# Substitutions in a nanobody modelled against a cnidarian AAA domain

The target was an ATPase dynein-related AAA domain-containing protein from Cnidaria, and the sequence used may represent a single domain. Its site combined hydrophobic helix and strand surfaces with several charged side chains. The binder was a 113-residue nanobody (VHH), numbered sequentially rather than by an antibody scheme. All structures and binding outcomes were predicted from models, and none was measured.

Target sequence: MGETGCGKTRLIRYMCGLQAGPGGPRNMLLVKVHGGTTYEDIELKVNQAEEMARKNQDKSIDTVLFFDEANTTEALSMIKEVMMDRRIHGRPIGQGLERLQFIAACNPYRR

Starting nanobody: DVQLQASGGGSVQAGGSLRLSCVASQNLFRFPMMGWYRQVPGSQRERVALIFSRYTIYAGSVEGRFTISRDNAKNSIYLQMNNLKPEDSAVYYCRAEGLGDYWGQGTQVTVSS

Here is the predicted structure of the unmutated complex.
């Protein structure tokens, strides 16, 4: 960890809050990823983020899906498909959602 | 294999300006958050500036003097540093954050009084 104790999750949440403003819409969705996380779990969260982004995009607000603790090879493979290919199980995601952003973080206790 | 190449450091007198550049070997679209950090020997690396989407965050000590910017077409981020002070002397590192997190090799900035 090369930061002075501030977590990436905290910074992203702060920046999302600045964009939405007080009383503004939710624009961040966090996914805690662990060894039992399945494609179905990820797909549910992606669907939720897409719906959130549709509402927020009309207001010119970015929406962030944040994958936390992406530690297993299988979970990383699923998240890589989502983030780099904009697909899940080969299905395109985020079409027309230019303000939907994906980001992932290391677990500070990862081995 | 993502590589970040930082450049633009050098020696300058107090009050001067420098512009740091960081060029990525791959499309910056993969890295929604990017930033500049700095480190003085014997200290922890500290965050100087971050850019995420259209938003920027600065350390209080540099706010108003430093500006981070991003040019996805050139796969680059920049740090414009104005009104430099001796306490800004450090090795400056760029960082890209997305699926993975990557650091550049750093560029030395030395500000003399």
């Amino acid at each position: 960890m090369g930061e002075t104790g501030c977590g990436k999750t905290r910074l992203i949440r702060y920046m999302c809050g600045l964009q939405a403003g007080p009383g503004g819409p939710r624009n961040m969705l966090l996914v805690k990823v662990h060894g039992g996380t399945t494609y179905e779990d990820i797909e549910l969260k992606v669907n939720q983020a897409e719906e959130m982004a549709r509402k927020n995009q009309d207001k010119s607000i970015d929406t962030v899906l944040f994958f936390d603790e992406a530690n297993t090879t299988e979970a990383l493979s699923m998240i890589k498909e989502v983030m780099m290919d904009r697909r899940i199980h080969g299905r395109p995601i985020g079409q027309g959602l230019e303000r939907l952003q994906f980001i992932a973080a290391c677990n500070p206790y990862r081995r | 294999d993502v590589q970040l190449q930082a450049s633009g450091g050098g020696s300058v007198q107090a009050g001067g300006s420098l512009r740091l550049s960081c060029v990525a070997s791959q499309n910056l679209f993969r890295f929604p958050m990017m930033g500049w950090y700095r480190q003085v020997p014997g200290s922890q690396r500290e965050r100087v500036a971050l850019i995420f989407s259209r938003y920027t965050i600065y350390a209080g000590s540099v706010e108003g003097r430093f500006t981070i910017s991003r040019d996805n077409a050139k796969n680059s981020i920049y740090l414009q540093m104005n009104n430099l002070k001796p306490e800004d002397s450090a090795v400056y590192y760029c960082r890209a954050e997305g699926l993975g997190d990557y650091w550049g090799q750093g560029t030395q900035v030395t500000v003399s009084s």

In the starting model, CDR1 residues R30, P32 and M33 rested against target M84, I103 and I12, respectively. CDR2 and framework residue R47 covered the target helix running from L11 to Q19, with CDR2 also reaching target D62 and V64. In CDR3, E97 and D101 formed salt bridges with target K8, G98 hydrogen-bonded to the backbone of target A104, and L99 lay against target I79, K80 and M83.

Each candidate was built on the incumbent, the best design up to that point, and compared with it.

## Candidate 1: P32Y+S53A

In the P32Y+S53A variant, predicted recognition of the target was improved over the starting design. In CDR1, Y32 only grazed target I103, against which proline had rested. In CDR2, A53 gave up serine's hydrogen bond to target D62 and lay against target Q101.

The binder also repositioned. Its F31 gained contact with target M83 and M84, and L50 with M15, while R30, M33 and F52 lost contact with target M84, I12 and M15, respectively. Seating a phenylalanine against methionines may have helped, but neither substitution could be credited alone. Both were carried forward.

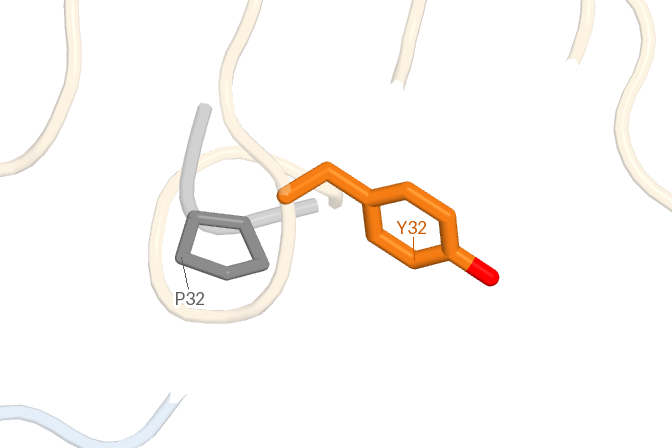
P32Y, with the old binder laid onto the new pose and no target residue near enough to draw; close-ups show old side chains in gray, new ones in orange and target residues in blue. Here and below, any dashes link polar atoms that lie close in one sampled model; a bond that most other predictions lack is treated as absent in the text.

## Candidate 2: R30L+L99W

With R30L+L99W, the binder was predicted to bind much less tightly. In the incumbent, R30 sat near the similarly charged target R86, and L99 lay against target K80 and A104. Leucine removed that potential repulsion, while tryptophan added considerable bulk to CDR3. No reliable pose emerged, so crowding at binder position 99 remained only a possible explanation.

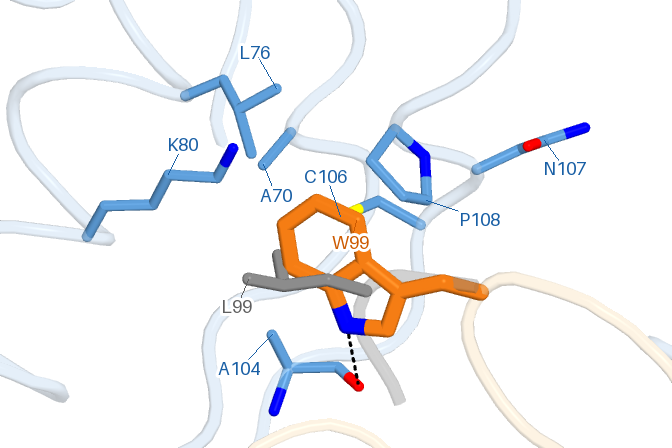
L99W with target A70, L76, K80, A104 and C106.

## Candidate 3: G98A+L99P

Predicted binding with G98A+L99P worsened sharply, and the model could not place the binder with confidence. In the incumbent, G98 shared a backbone hydrogen bond with target C106, next to the contacts made by L99. Alanine restricts backbone angles more than glycine does, and proline also removes an amide hydrogen. Together they may have kept CDR3 from fitting along the target.

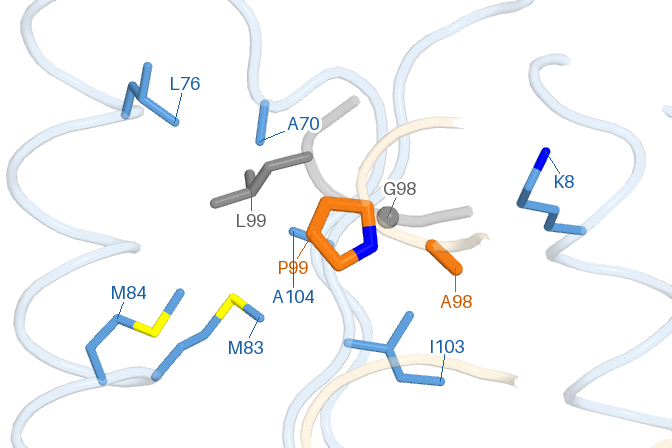
G98A and L99P with target K8, L76, M83, I103 and A104.

## Candidate 4: F52K+Y55P

F52K+Y55P was computed to be strongly unfavorable for binding. In CDR2, F52 had nestled among target I12, V64, Q101 and I103. Y55 had covered target M15, C16 and Q19 and hydrogen-bonded to Q19. The variant had no dependable pose. Lysine would bring a charge into largely nonpolar surroundings and proline could distort the loop, so either might have been responsible.

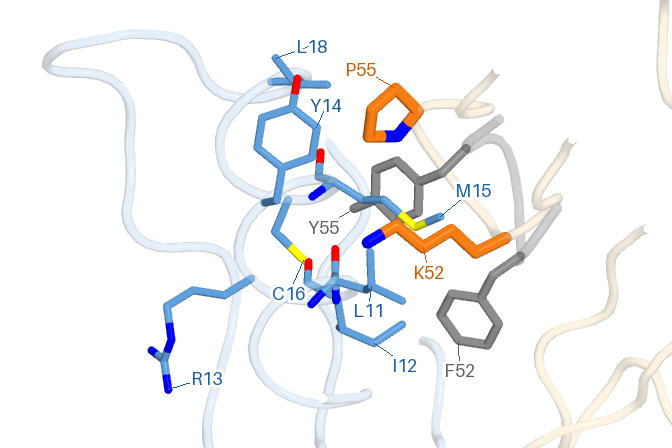
F52K and Y55P, with the variant laid onto the earlier pose, beside target L11, I12, Y14, M15 and C16.

## Candidate 5: Y55R+G98Q

Compared with the incumbent, the binder carrying Y55R+G98Q showed a large loss of predicted affinity. Arginine put a charge where tyrosine had covered target M15 and C16. Glutamine added a long side chain where glycine had approached the backbone of target C106. Both were plausible liabilities, but the binding geometry was too uncertain to show what either did.

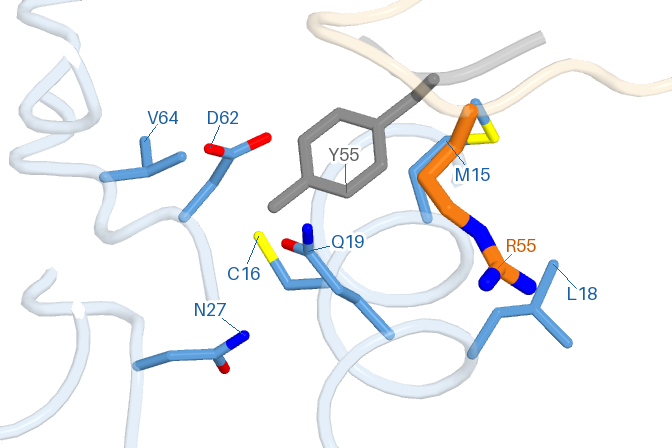
Y55R with target M15, C16, L18, Q19 and D62.

## Candidate 6: R30E+L99W

In the R30E+L99W variant, modelled recognition was far poorer than in the incumbent. E30 reversed the charge that had sat near target R86, yet only brushed target F102. W99 kept leucine's contacts with target K80 and A104 and extended to A70, L76, I79 and M83. Binder F52 replaced L50 against target M15.

These contacts did not explain the loss. They did show that a broader footprint need not yield a better prediction.

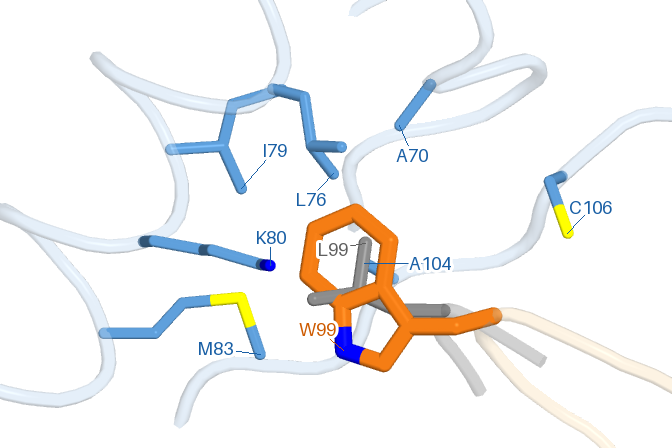
L99W with target A70, L76, I79, K80, M83 and A104.

## Candidate 7: R30S+L99Y

With R30S+L99Y, the binder was expected to bind much less tightly, and no credible pose was found. Serine removed the charge near target R86, and tyrosine replaced the leucine lying against target K80 and A104. Like candidates 2 and 6, this one combined loss of R30 with an aromatic residue at binder position 99, so the two effects could not be separated.

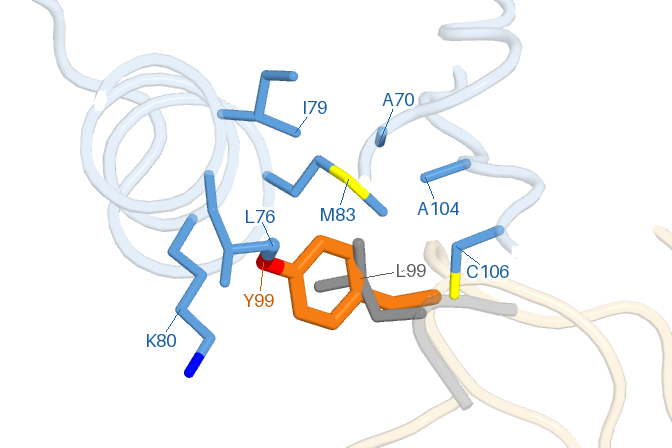
L99Y with target L76, I79, K80, M83 and A104.

## Candidate 8: F31L+I57L

Predicted binding with F31L+I57L held about level. In CDR1, L31 preserved phenylalanine's contacts with target M83 and M84, suggesting that this patch needed a hydrophobic partner but not necessarily a ring. In CDR2, L57 stayed against target Y14 but lost isoleucine's contact with M15. Neither substitution was carried forward.

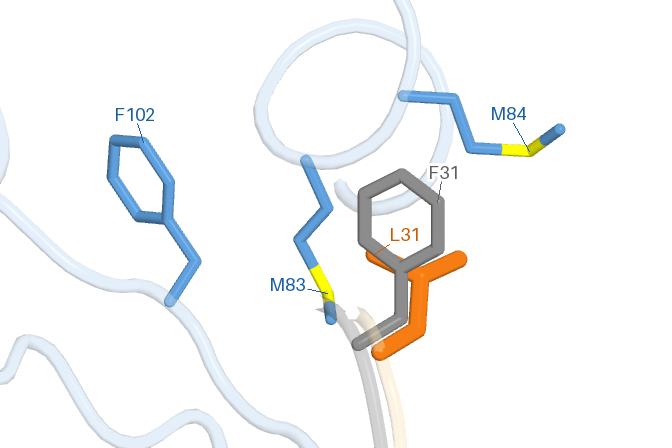
F31L with target M83, M84 and F102.

## Candidate 9: Y32V+L99D

Y32V+L99D was predicted to be highly unfavorable, and the binder's placement was unresolved. Valine replaced a tyrosine that had only skimmed target I103. Aspartate replaced the leucine against target K80 and A104. Although it might in principle have paired with the lysine, shedding water from a carboxylate beside hydrophobic residues is costly. A structural role for Y32 could not be excluded either.

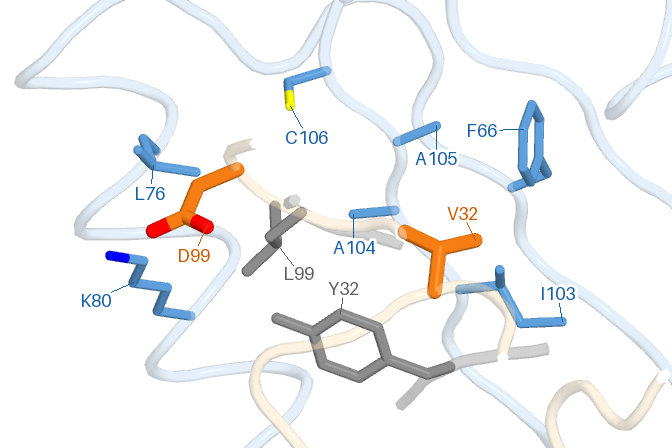
Y32V and L99D with target F66, L76, K80, I103 and A104.

## Candidate 10: R54E+G98S

Relative to the incumbent, the binder carrying R54E+G98S showed a clear loss of computed affinity. In CDR2, R54 had rested against target D62 and R99, forming a salt bridge with D62 despite the nearby positive charge of R99. E54 lost the bridge and made only faint contact with either residue.

S98 hydrogen-bonded to the backbone of target A104 in place of glycine's bond to C106, and binder L99 gained contact with target M83. The lost salt bridge, the altered CDR3 fit or both could have accounted for the decline.

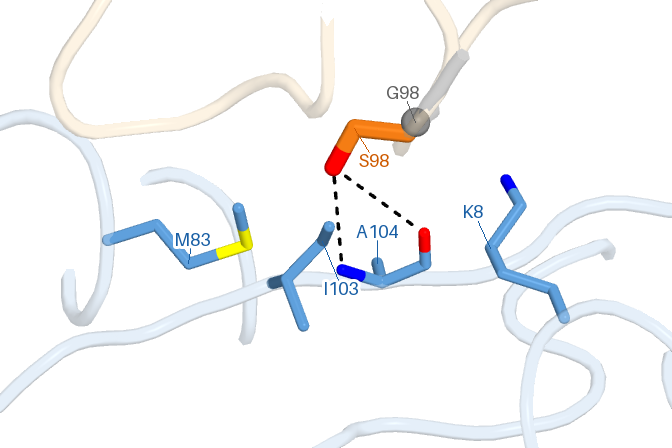
G98S with target K8, M83, I103 and A104.

## Candidate 11: Y55I+G100R

In the Y55I+G100R variant, predicted recognition was greatly improved over the incumbent. I55 remained against target M15 and Q19, without tyrosine's contact with C16 or its hydrogen bond to Q19. In CDR3, G100 had grazed target C106, whereas R100 had no persistent partner on the target.

Other contacts rearranged. Binder M33 regained target I12, the G98 backbone hydrogen-bonded to target K8, and L99 formed a backbone hydrogen bond with target A104. Binder L50 and L99 lost contact with target M15 and K80, respectively. The gain may therefore have come from better seating of the loops, although neither substitution was tested alone. This candidate became the incumbent.

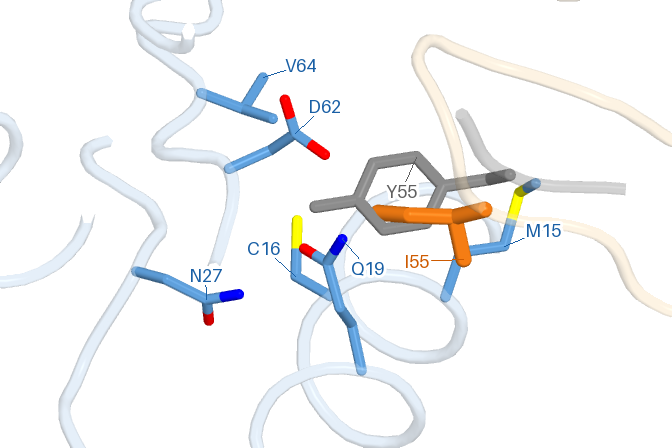
Y55I with target M15, C16, Q19, D62 and V64.

## Candidate 12: L50M+G98A

With L50M+G98A, the binder was predicted to bind far less tightly. M50 kept leucine's contact with target L11. A98 lost glycine's backbone hydrogen bond to target K8 and only brushed K8 and the target stretch from I103 to C106. This pointed to position 98 as the likelier cause, perhaps because even a methyl group disturbed the close approach of the backbone.

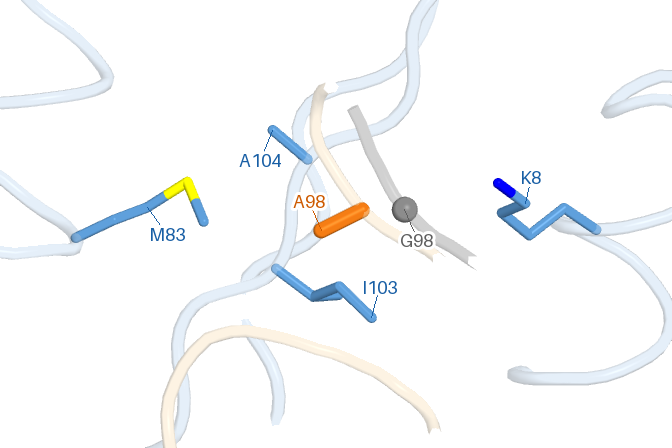
G98A with target K8, M83, I103 and A104.

## Candidate 13: G98P+D101N

Modelled binding with G98P+D101N worsened greatly. P98 lost the backbone hydrogen bond to target K8 and made only marginal contact with K8, A104 and C106. Neutral N101 lost aspartate's salt bridge to the same lysine and found no lasting partner.

Binder M33, R47 and I57 also lost contact with target I12, L11 and Y14, respectively, although L50 regained target M15. Removing these polar links to K8 probably loosened the fit along the adjoining helix.

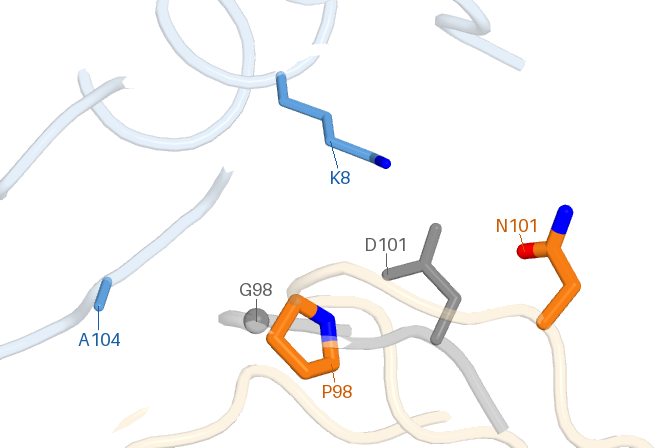
G98P and D101N with target K8 and A104.

## Candidate 14: I51S+I55L

I51S+I55L had essentially no effect on predicted binding. I51 had only skimmed target M15, and S51 made no consistent contact. L55 reproduced isoleucine's contacts with target M15 and Q19, while binder R54 settled against target D62. Position 51 thus seemed peripheral, and position 55 appeared to accept either aliphatic isomer. The incumbent was retained.

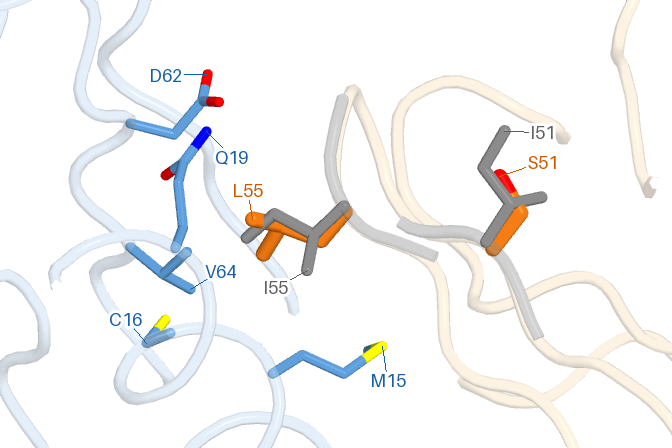
I51S and I55L with target M15, C16, Q19, D62 and V64.

## Candidate 15: R30Y+D101Q

In comparison with the incumbent, the binder carrying R30Y+D101Q showed a large drop in predicted affinity. Y30 removed the charge near target R86 and lay against target M84. Glutamine at binder position 101 lost the salt bridge to target K8 and made no stable contact.

The binder adopted a different pose, in which Y32 met target I12 and I103 and F52 met target M15. However, F31 left target M83 and M84, and R47 left target L11. The new aromatic contacts apparently did not compensate for these losses and the missing salt bridge.

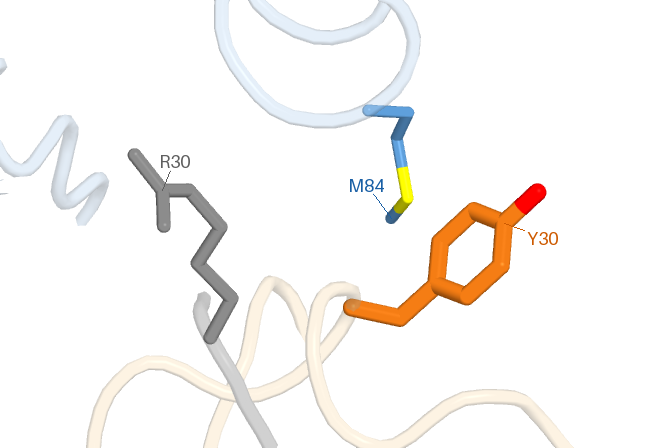
R30Y with target M84, with the old binder laid onto the new pose.

## Candidate 16: L50R+E97P

In the L50R+E97P variant, computed recognition was much poorer than in the incumbent, and no trustworthy pose was obtained. L50 had rested against target L11, and E97 against target K8. Arginine would place a charge on a hydrophobic contact, while proline would remove an acid near the lysine and constrain CDR3. Either change could have disrupted the interface.

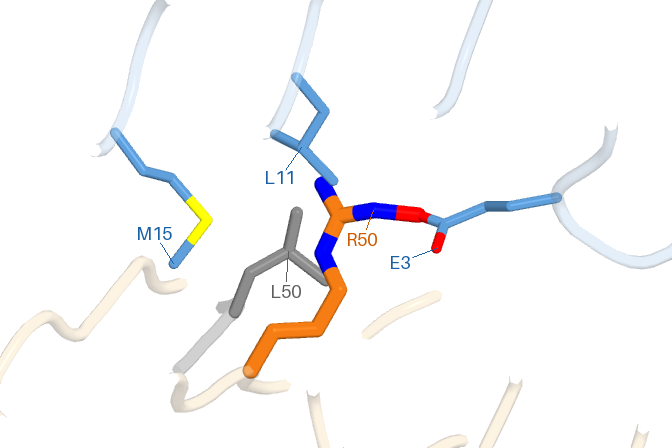
L50R with target E3, L11 and M15.

## Final design

The best design overall was candidate 11, which carried P32Y+S53A+Y55I+G100R relative to the start. Its predicted binding was far better than that of the starting nanobody, and its interface was modelled with confidence.

Final nanobody: DVQLQASGGGSVQAGGSLRLSCVASQNLFRFYMMGWYRQVPGSQRERVALIFARITIYAGSVEGRFTISRDNAKNSIYLQMNNLKPEDSAVYYCRAEGLRDYWGQGTQVTVSS

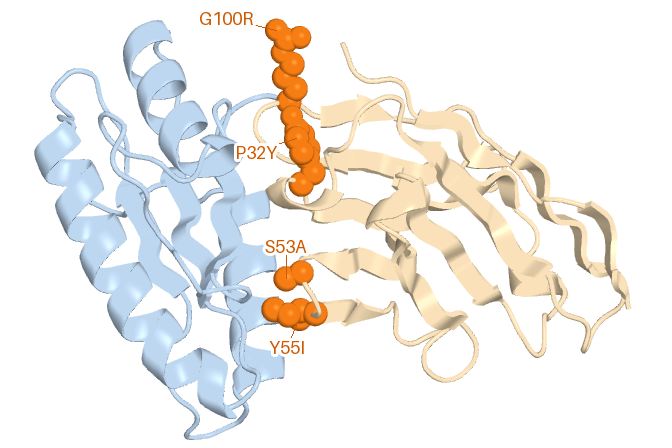
The final complex, with the target in pale blue, the binder in pale orange and side chains that differ from the start as orange spheres.

## What the predictions favored

The predictions favored hydrophobic coverage of the target's helices and neighboring strands. Binder F52 lay among target I12, V64, Q101 and I103, while M33 and L50, joined by R47, covered target L11. Phenylalanine or leucine at position 31 suited target M83 and M84. Isoleucine or leucine at position 55 suited target M15 and Q19, and either at position 57 suited target Y14. Variants that introduced a positive charge at positions 50, 52 or 55 all fared poorly.

In CDR3, the favored arrangement was glycine at 98, leucine at 99 and aspartate at 101. G98 and D101 engaged target K8 through a backbone hydrogen bond and a salt bridge, with E97 alongside. L99 contacted target L76 and bonded to the backbone of target A104. In CDR2, R54 supplied a salt bridge to target D62. The accepted residues Y32, A53 and R100 were worth retaining, although their individual contributions were unknown.

The results argued against any side chain at binder position 98, against aromatic, acidic or proline residues at 99, and against neutralizing D101. No candidate that replaced R30 improved, despite that residue's proximity to target R86. Because every candidate carried two substitutions, these preferences were inferences from paired changes.